# Fitting a nanobody to the strands of a YncE family protein

An exposed stretch of β-strand poses an awkward chemical problem. Its backbone offers hydrogen bonds, but water can satisfy those too, and the side chains around it mix greasy, aromatic and charged groups. A binder has to cover that surface without stranding polar atoms. The target here was a YncE family protein from Streptomyces, possibly a single domain of it, and the binder was a 115-residue nanobody.

Target sequence: MTPDGRRLYVTDQLGTVSVVDTATGKVTGGPIPVGWHPKDVAVSPDGRRAYVTGEGSDSLSVIDTSTNKVTDTIYVHQPTRIALTPDGRHAWITQFWGGLVWVIDF

Starting nanobody: QVQLQESGGGLVQAGGSLRLSCAVSGITFSDLNMYWYRQAPGKQRELVAIISKGGYKIYADSAKGRFTISRDNTKNTVYLQMDNLKPEDTAVYYCNARVGLTQYWGQGTQVTVSS

Computed backbone of the complex, before any changes:
């Protein structure tokens, strides 16, 4: 969810992300093509980026929230969950089956 | 031809620091996502850090807070600053570059941390 609470980025196992307006419940953006079998999404504290874990595609996709386009695709082996720290300086990515943890430094 | 050349490894006491460099030639460096891996004797090669072409930095948990990846696109070089080194950091460190589905590997540089 964006920091202002107005938009929700939602994954689809078929490789897309949709944007939902939280006030209306309507899809207002997407489908945004991302890596196969996306599992999780986190939005940066400033609301300008969304990060999508693609477990099936070994990818981390970076979405520009102003355009709803993927601007970077980074190989990460089987990423599953992603969560931002409260201070917004880091995000944690897990690999459920391997027990590995990665940290994005913003 | 594409070449990745690591340097900066060596022997260091626990608590010490090293800075690894990986110079890249034969390809447009600014298009590359750059990776550091390491492999200790008898262990699988493991990811240490990533710096994307867009400048995003990603660290394995074991490296968090101690290692810093950076890049200088004017020198076609990626760096790994390793601080507060521990004996368990002893490994051969490999530079890896990715563009699309293509990968390139360096020959590796040995890091040995004594207690």
């Amino acid at each position: 969810m964006t920091p202002d609470g107005r938009r929700l980025y939602v994954t689809d196992q078929l490789g897309t992300v949709s944007v939902v307006d939280t006030a209306t419940g309507k899809v207002t953006g997407g489908p945004i093509p991302v890596g196969w079998h996306p599992k999780d999404v986190a939005v940066s504290p400033d609301g300008r980026r969304a990060y999508v874990t693609g477990e099936g595609s070994d990818s981390l996709s970076v979405i520009d929230t102003s355009t709803n386009k993927v601007t970077d695709t980074i190989y990460v082996h089987q990423p599953t969950r992603i969560a931002l720290t409260p201070d917004g300086r880091h995000a944690w990515i897990t690999q459920f089956w391997g027990g590995l943890v990665w940290v994005i430094d913003f | 031809q594409v070449q990745l050349q690591e340097s900066g490894g060596g022997l260091v006491q626990a608590g010490g620091s090293l800075r690894l460099s990986c110079a890249v030639s034969g390809i447009t460096f600014s298009d590359l996502n750059m990776y550091w891996y390491r492999q200790a004797p008898g262990k699988q090669r493991e990811l240490v850090a990533i710096i994307s072409k867009g400048g995003y930095k990603i660290y394995a948990d074991s490296a968090k807070g101690r290692f810093t990846i950076s890049r200088d696109n004017t020198k076609n070089t990626v760096y790994l600053q390793m601080d507060n080194l521990k004996p368990e950091d002893t490994a051969v460190y490999y530079c890896n570059a990715r563009v699309g589905l293509t990968q390139y590997w360096g020959q590796g540089t040995q890091v040995t941390v004594s207690s």

All structures were computer models, and the effects on binding were predicted from them, not measured. Residues are numbered sequentially along each chain, without antibody numbering conventions.

In the starting model, nanobody residues Lys57, Tyr59 and Asp61 paired backbone to backbone with the target's Asp105, Val103 and Val101, respectively. Other nanobody residues lay against the target strand running from Asp72 to Tyr75. This design was the first lead, and each variant was built on the current lead and compared with it.

## 1. Tyr59→Gly

Nanobody Tyr59, in CDR2, made a backbone hydrogen bond to target Val103 and rested its side chain on target Asp105. With Tyr59→Gly, the binder was predicted to bind less tightly.

The backbone bond survived, but the contact with Asp105 vanished, as did nanobody Lys64's contact with Val103. Glycine probably gave up useful surface coverage and made the paired strand more flexible.

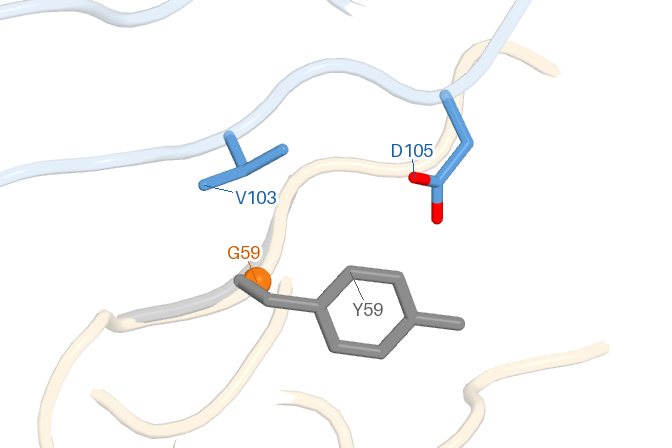
Tyr59→Gly beside target Val103 and Asp105, with the old side chain in gray, the new in orange and target residues in blue. Each close-up shows one of several predicted models, with close polar atoms joined by dashes; only those that persist from model to model count as bonds in the text.

## 2. Arg98→Gly

Arg98, in the nanobody's CDR3, lay against target Tyr75. Set against the current lead, Arg98→Gly was at a large disadvantage in predicted binding.

Glycine made no lasting contact, and the nanobody's hydrogen bonds to target Asp72 shifted from Ser52 and Gly54 to Asn33. Arginine's long, flat-ended side chain suits an aromatic ring, so removing it may have loosened this side of the interface.

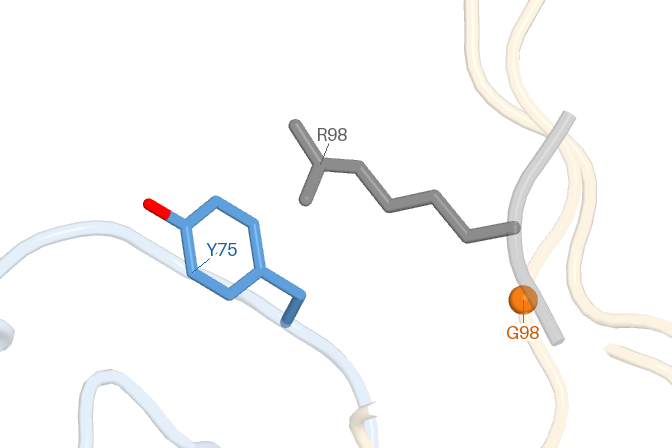
Arg98→Gly with target Tyr75.

## 3. Ile50→Ala

The nanobody's Ile50, in CDR2, met target Ile74 in a hydrophobic contact. Ile50→Ala gave a much worse binder in the prediction.

The complex could no longer be modelled with confidence, leaving no new contacts to interpret. A lone methyl group was plausibly too short to reach Ile74.

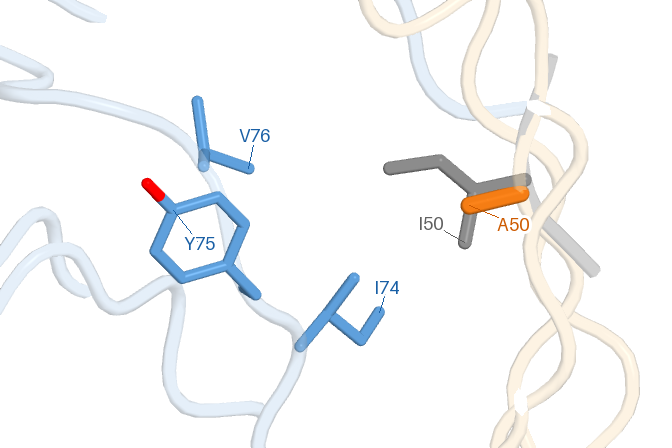
Ile50→Ala near target Ile74, Tyr75 and Val76.

## 4. Ile50→Leu

This substitution exchanged the same nanobody isoleucine, still against target Ile74, for its isomer. Computed binding after Ile50→Leu was stronger, and the variant became the current lead.

Leu50 kept the Ile74 contact, while nanobody Ile58 moved off Ile74 and Tyr56 stopped packing against target Asp72. Those changes did not explain the gain. Leucine branches one carbon farther from the backbone, which may have placed the same greasy volume more comfortably.

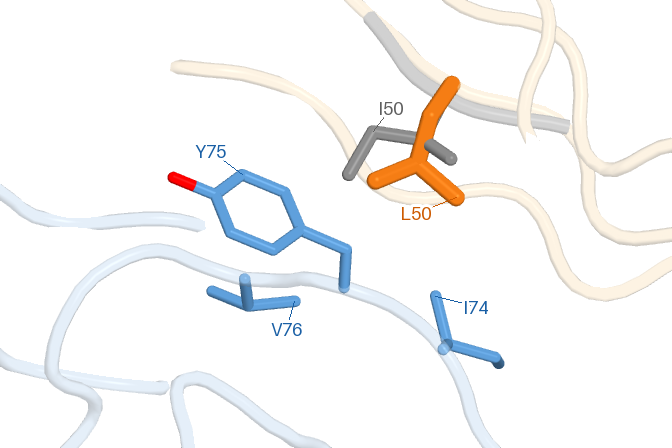
Ile50→Leu near target Ile74, Tyr75 and Val76.

## 5. Leu50→Phe and Lys53→Tyr

Nanobody Leu50 sat on target Ile74, while its CDR2 neighbor Lys53 only grazed target Asp72. The double change was predicted to hurt binding badly, so Leu50 and Lys53 stayed.

No reliable arrangement of the complex emerged. A phenyl ring might have crowded Ile74, and tyrosine removed a positive charge near an aspartate, but the damage could not be assigned to either substitution.

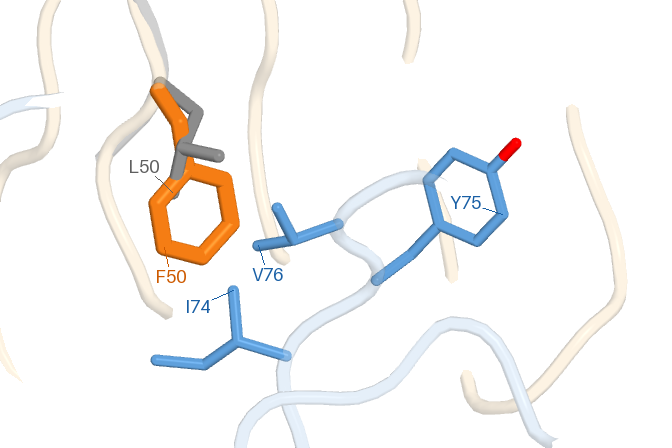
Leu50→Phe, laid onto the earlier design's pose, with target Ile74, Tyr75 and Val76.

## 6. Asp31→Glu and Tyr59→Arg

The nanobody's Asp31, in CDR1, had no consistent contact with the target, whereas its Tyr59 touched Asp105 and bonded to the Val103 backbone. With both substitutions, the modelled binder appeared to hold the target more tightly, and both were carried forward.

Glu31 still made no stable contact. Arg59 retained the backbone bond, packed along Val103 and Asp105, and formed a salt bridge with Asp105, while nanobody Lys64 let go of target His90 and Val103. The charge pair was an attractive explanation, although this variant could not separate it from an indirect effect of Glu31.

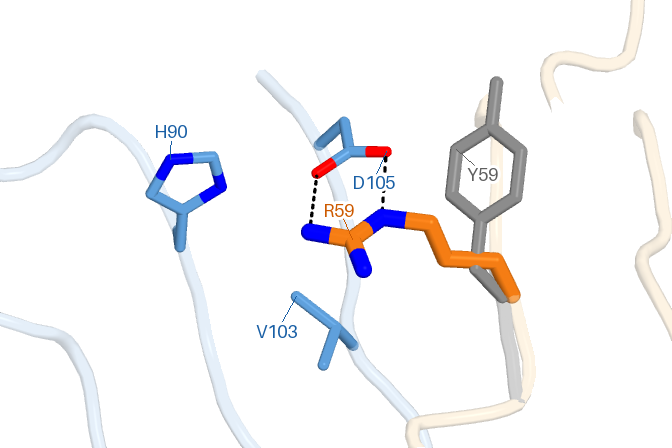
Tyr59→Arg with target His90, Val103 and Asp105.

## 7. Ile58→Val

In the current lead, CDR2 residue Ile58 nestled against the target's Trp102 and Ile104. In predicted binding, the lead had the advantage over Ile58→Val.

Valine touched the same partners, and nanobody Tyr56 even picked up target Phe106, so no lost contact accounted for the result. Being one carbon smaller, valine probably filled the hydrophobic space less completely.

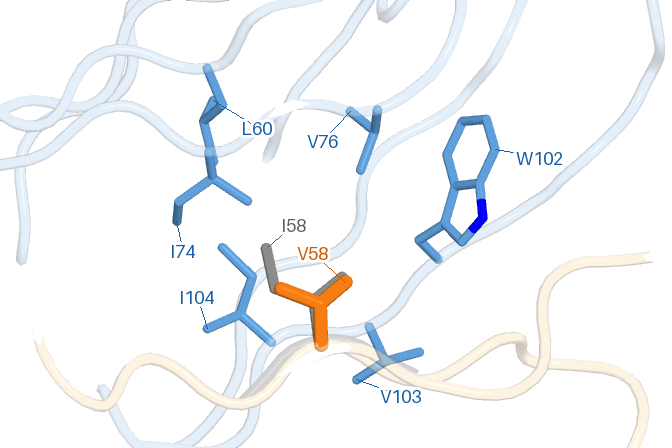
Ile58→Val among target Leu60, Ile74, Val76, Trp102, Val103 and Ile104.

## 8. Arg59→Met

Nanobody Arg59 lay along target Val103 and paired its charge with Asp105. Arg59→Met made a far poorer binder by prediction.

Methionine kept only the backbone bond to Val103, and nanobody Lys64 returned to that residue. A long, flexible side chain was evidently not enough. Because Glu31 was present in both designs, the comparison supported a real contribution from arginine, most likely through its charge and the packing that came with it.

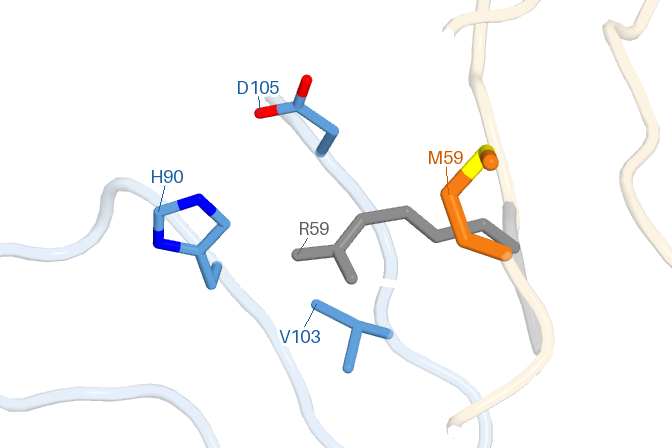
Arg59→Met with target His90, Val103 and Asp105.

## 9. Tyr56→Ala and Arg59→Gln

The nanobody's Tyr56, in CDR2, hydrogen-bonded to target Arg49 and covered Tyr51, Val62, Asp72 and Ile74. Its Arg59 held the salt bridge to target Asp105. Predicted binding after the two substitutions was much weaker, and neither was kept.

Ala56 merely brushed Ile74. Gln59 preserved the backbone pairing but offered Asp105 a neutral hydrogen bond in place of the salt bridge. Either the uncovered patch or the missing charge could have been responsible, or both.

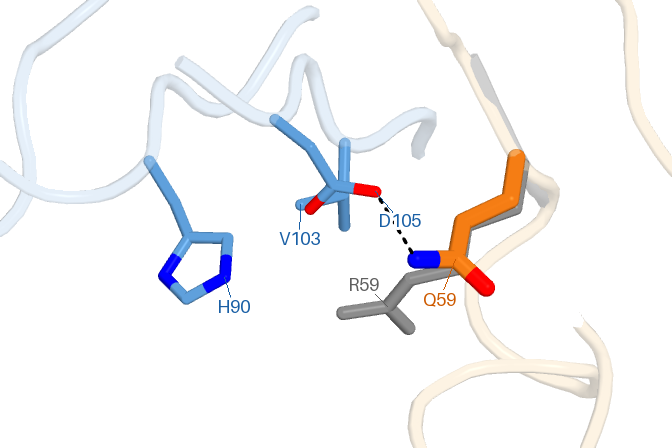
Arg59→Gln with target His90, Val103 and Asp105.

## 10. Tyr56→Leu

Here nanobody Tyr56, with its bond to target Arg49 and its broad contact from Tyr51 to Ile74, was replaced alone. The Tyr56→Leu change was predicted to help binding, and this variant took over as the current lead.

Leucine gave up the hydrogen bond and settled against target Tyr51 and Ile104. Nanobody Asn33 switched its hydrogen bond from the target's Thr73 backbone to Asp72, which nanobody Lys53 now also packed against. A compact nonpolar side chain seemed to suit the patch better than a long phenol, despite touching less of it, though the rearrangement around Asp72 may have contributed.

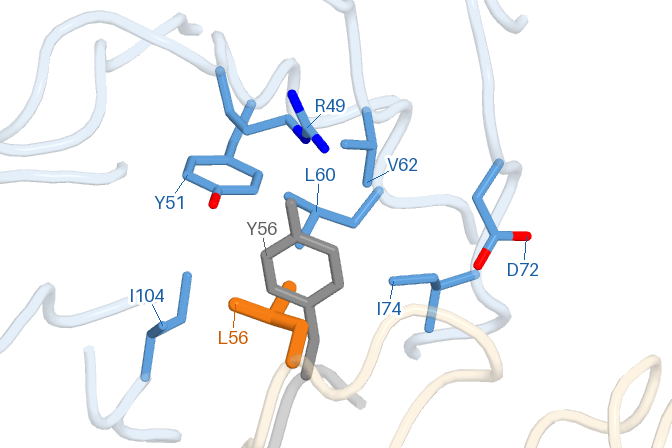
Tyr56→Leu among target Arg49, Tyr51, Leu60, Val62, Asp72, Ile74 and Ile104.

## 11. Tyr35→Lys

Tyr35, in the nanobody's CDR1, packed against target Tyr75 and hydrogen-bonded to its backbone. With Tyr35→Lys, the binder was expected to hold on less tightly.

Lysine reproduced the hydrogen bond but lost the packing, and nanobody Asn33 regained its bond to the target's Thr73 backbone. The aromatic ring therefore seemed to supply something that a flexible, charged donor could not.

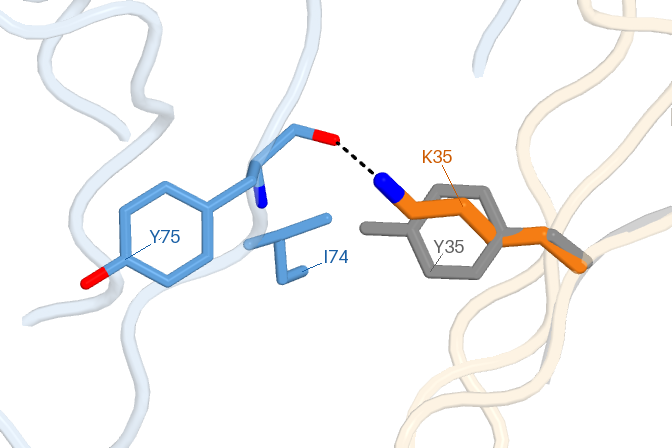
Tyr35→Lys with target Ile74 and Tyr75.

## 12. Ser52→Arg

The small CDR2 residue Ser52 rested against target Ile74. Between Ser52→Arg and the current lead, computed binding favored the lead by a wide margin.

Arginine kept the Ile74 contact and made a salt bridge to target Asp72, but it also came close to the target's positively charged Arg49. Nanobody Lys53 lost its contact with Asp72. Repulsion and added bulk probably outweighed the new bridge, a reason to check the neighbors of any inviting aspartate.

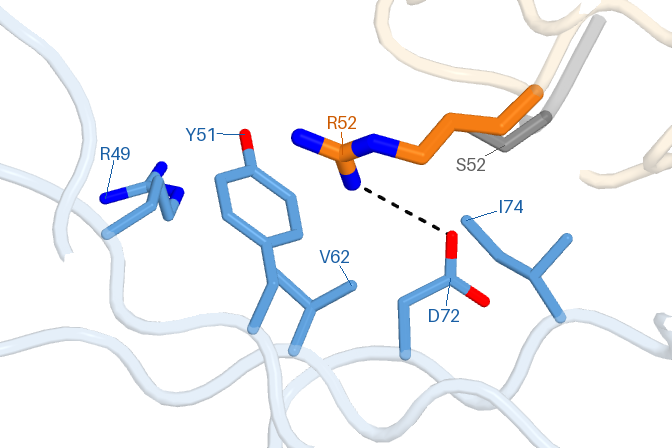
Ser52→Arg among target Arg49, Tyr51, Val62, Asp72 and Ile74.

## 13. Leu56→Arg

Nanobody Leu56 occupied the patch formed by target Tyr51 and Ile104. Leu56→Arg yielded a weaker predicted binder.

Arginine left both partners for target Val62 and brought its charge near target Arg49. Hydrogen bonds around Asp72 reshuffled, and the backbone pairing of nanobody Lys57 with target Asp105 disappeared. The likely costs were lost hydrophobic packing, like-charge repulsion and a frayed strand pairing.

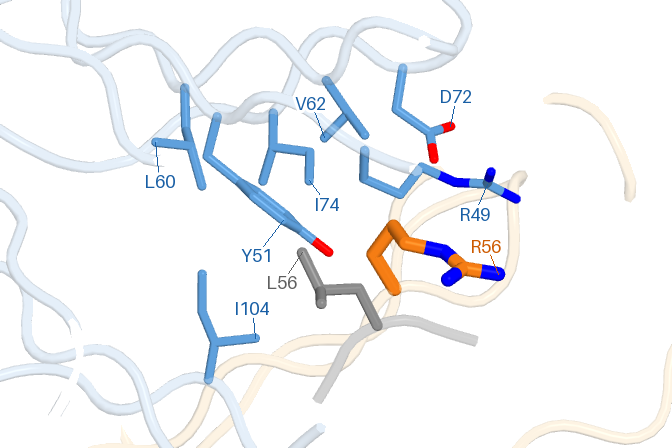
Leu56→Arg among target Arg49, Tyr51, Leu60, Val62, Asp72, Ile74 and Ile104.

## 14. Ile58→Thr

The nanobody's Ile58 still spanned target Trp102 and Ile104. Modelled binding after Ile58→Thr was far weaker.

Threonine reached only Ile104, and nanobody Ala60 came into contact with Trp102 instead. Threonine is about the size of valine but puts a hydroxyl into greasy surroundings. That could explain why its penalty was larger, although the two were tested on different leads.

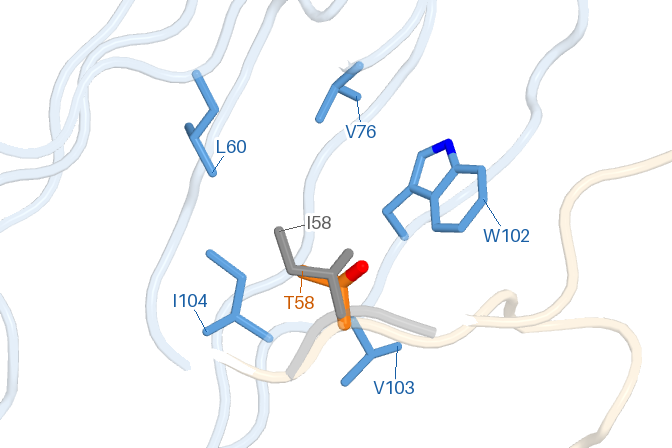
Ile58→Thr among target Leu60, Val76, Trp102, Val103 and Ile104.

## 15. Arg98→Ser

Nanobody Arg98 had remained against target Tyr75. The Arg98→Ser change hurt binding in the prediction, and arginine was retained.

Serine found no regular partner, and nanobody Asp61 lost contact with target Trp92. As with glycine, the simplest reading was that a short residue could not reach the tyrosine ring. Whether arginine's charge also mattered remained untested.

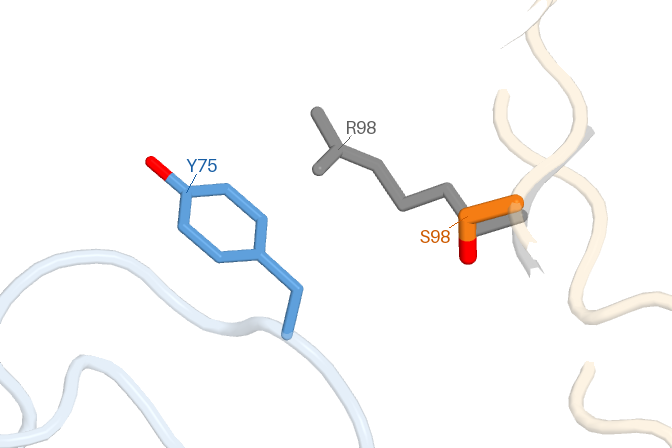
Arg98→Ser with target Tyr75.

## 16. Leu50→Tyr

Leu50 of the nanobody was in contact with target Ile74. With Leu50→Tyr, the binder was predicted to bind much less tightly.

Tyrosine still touched Ile74, but nanobody Ser52 lost that residue and Lys53 lost target Asp72. The larger ring may have pushed the neighboring part of CDR2 away. This matched the poor result for the phenylalanine-containing variant and, together with alanine, suggested a narrow size window.

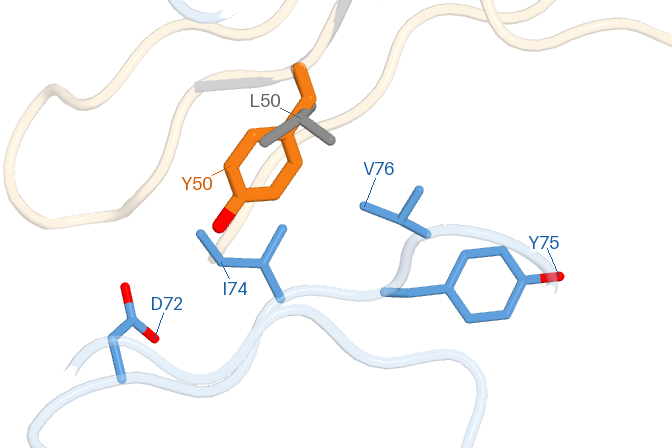
Leu50→Tyr near target Asp72, Ile74, Tyr75 and Val76.

## What this target wants from a binder

The best design overall was variant 10, carrying Asp31→Glu, Ile50→Leu, Tyr56→Leu and Tyr59→Arg. Its interface was modelled with confidence, and its predicted binding was far stronger than that of the starting nanobody.

Final nanobody: QVQLQESGGGLVQAGGSLRLSCAVSGITFSELNMYWYRQAPGKQRELVALISKGGLKIRADSAKGRFTISRDNTKNTVYLQMDNLKPEDTAVYYCNARVGLTQYWGQGTQVTVSS

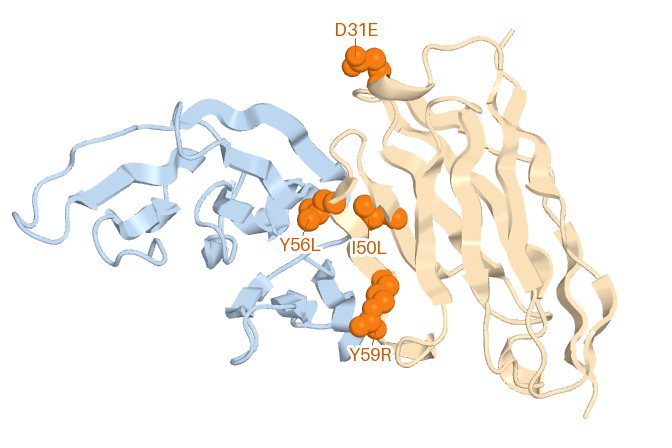
The whole final complex, with the target in pale blue, the nanobody in pale orange and the side chains that differ from the start as orange spheres.

The predictions favored well-fitted aliphatic side chains in CDR2: Leu50 against target Ile74, Leu56 against Tyr51 and Ile104, and Ile58 against Trp102 and Ile104. Beside these, nanobody residues 57, 59 and 61 paired with the target's backbone, and position 59 did best with an arginine that could bridge to target Asp105. Target Tyr75 was best served by keeping the nanobody's aromatic Tyr35 and long Arg98. Glu31 had no demonstrated role of its own.

The predictions argued against tiny or aromatic residues at nanobody position 50, smaller or polar ones at 58, loss of the charge at 59, and short side chains at 98. They also disfavored arginine at 52 or 56, close to target Arg49, and favored leaving the small serine at 52.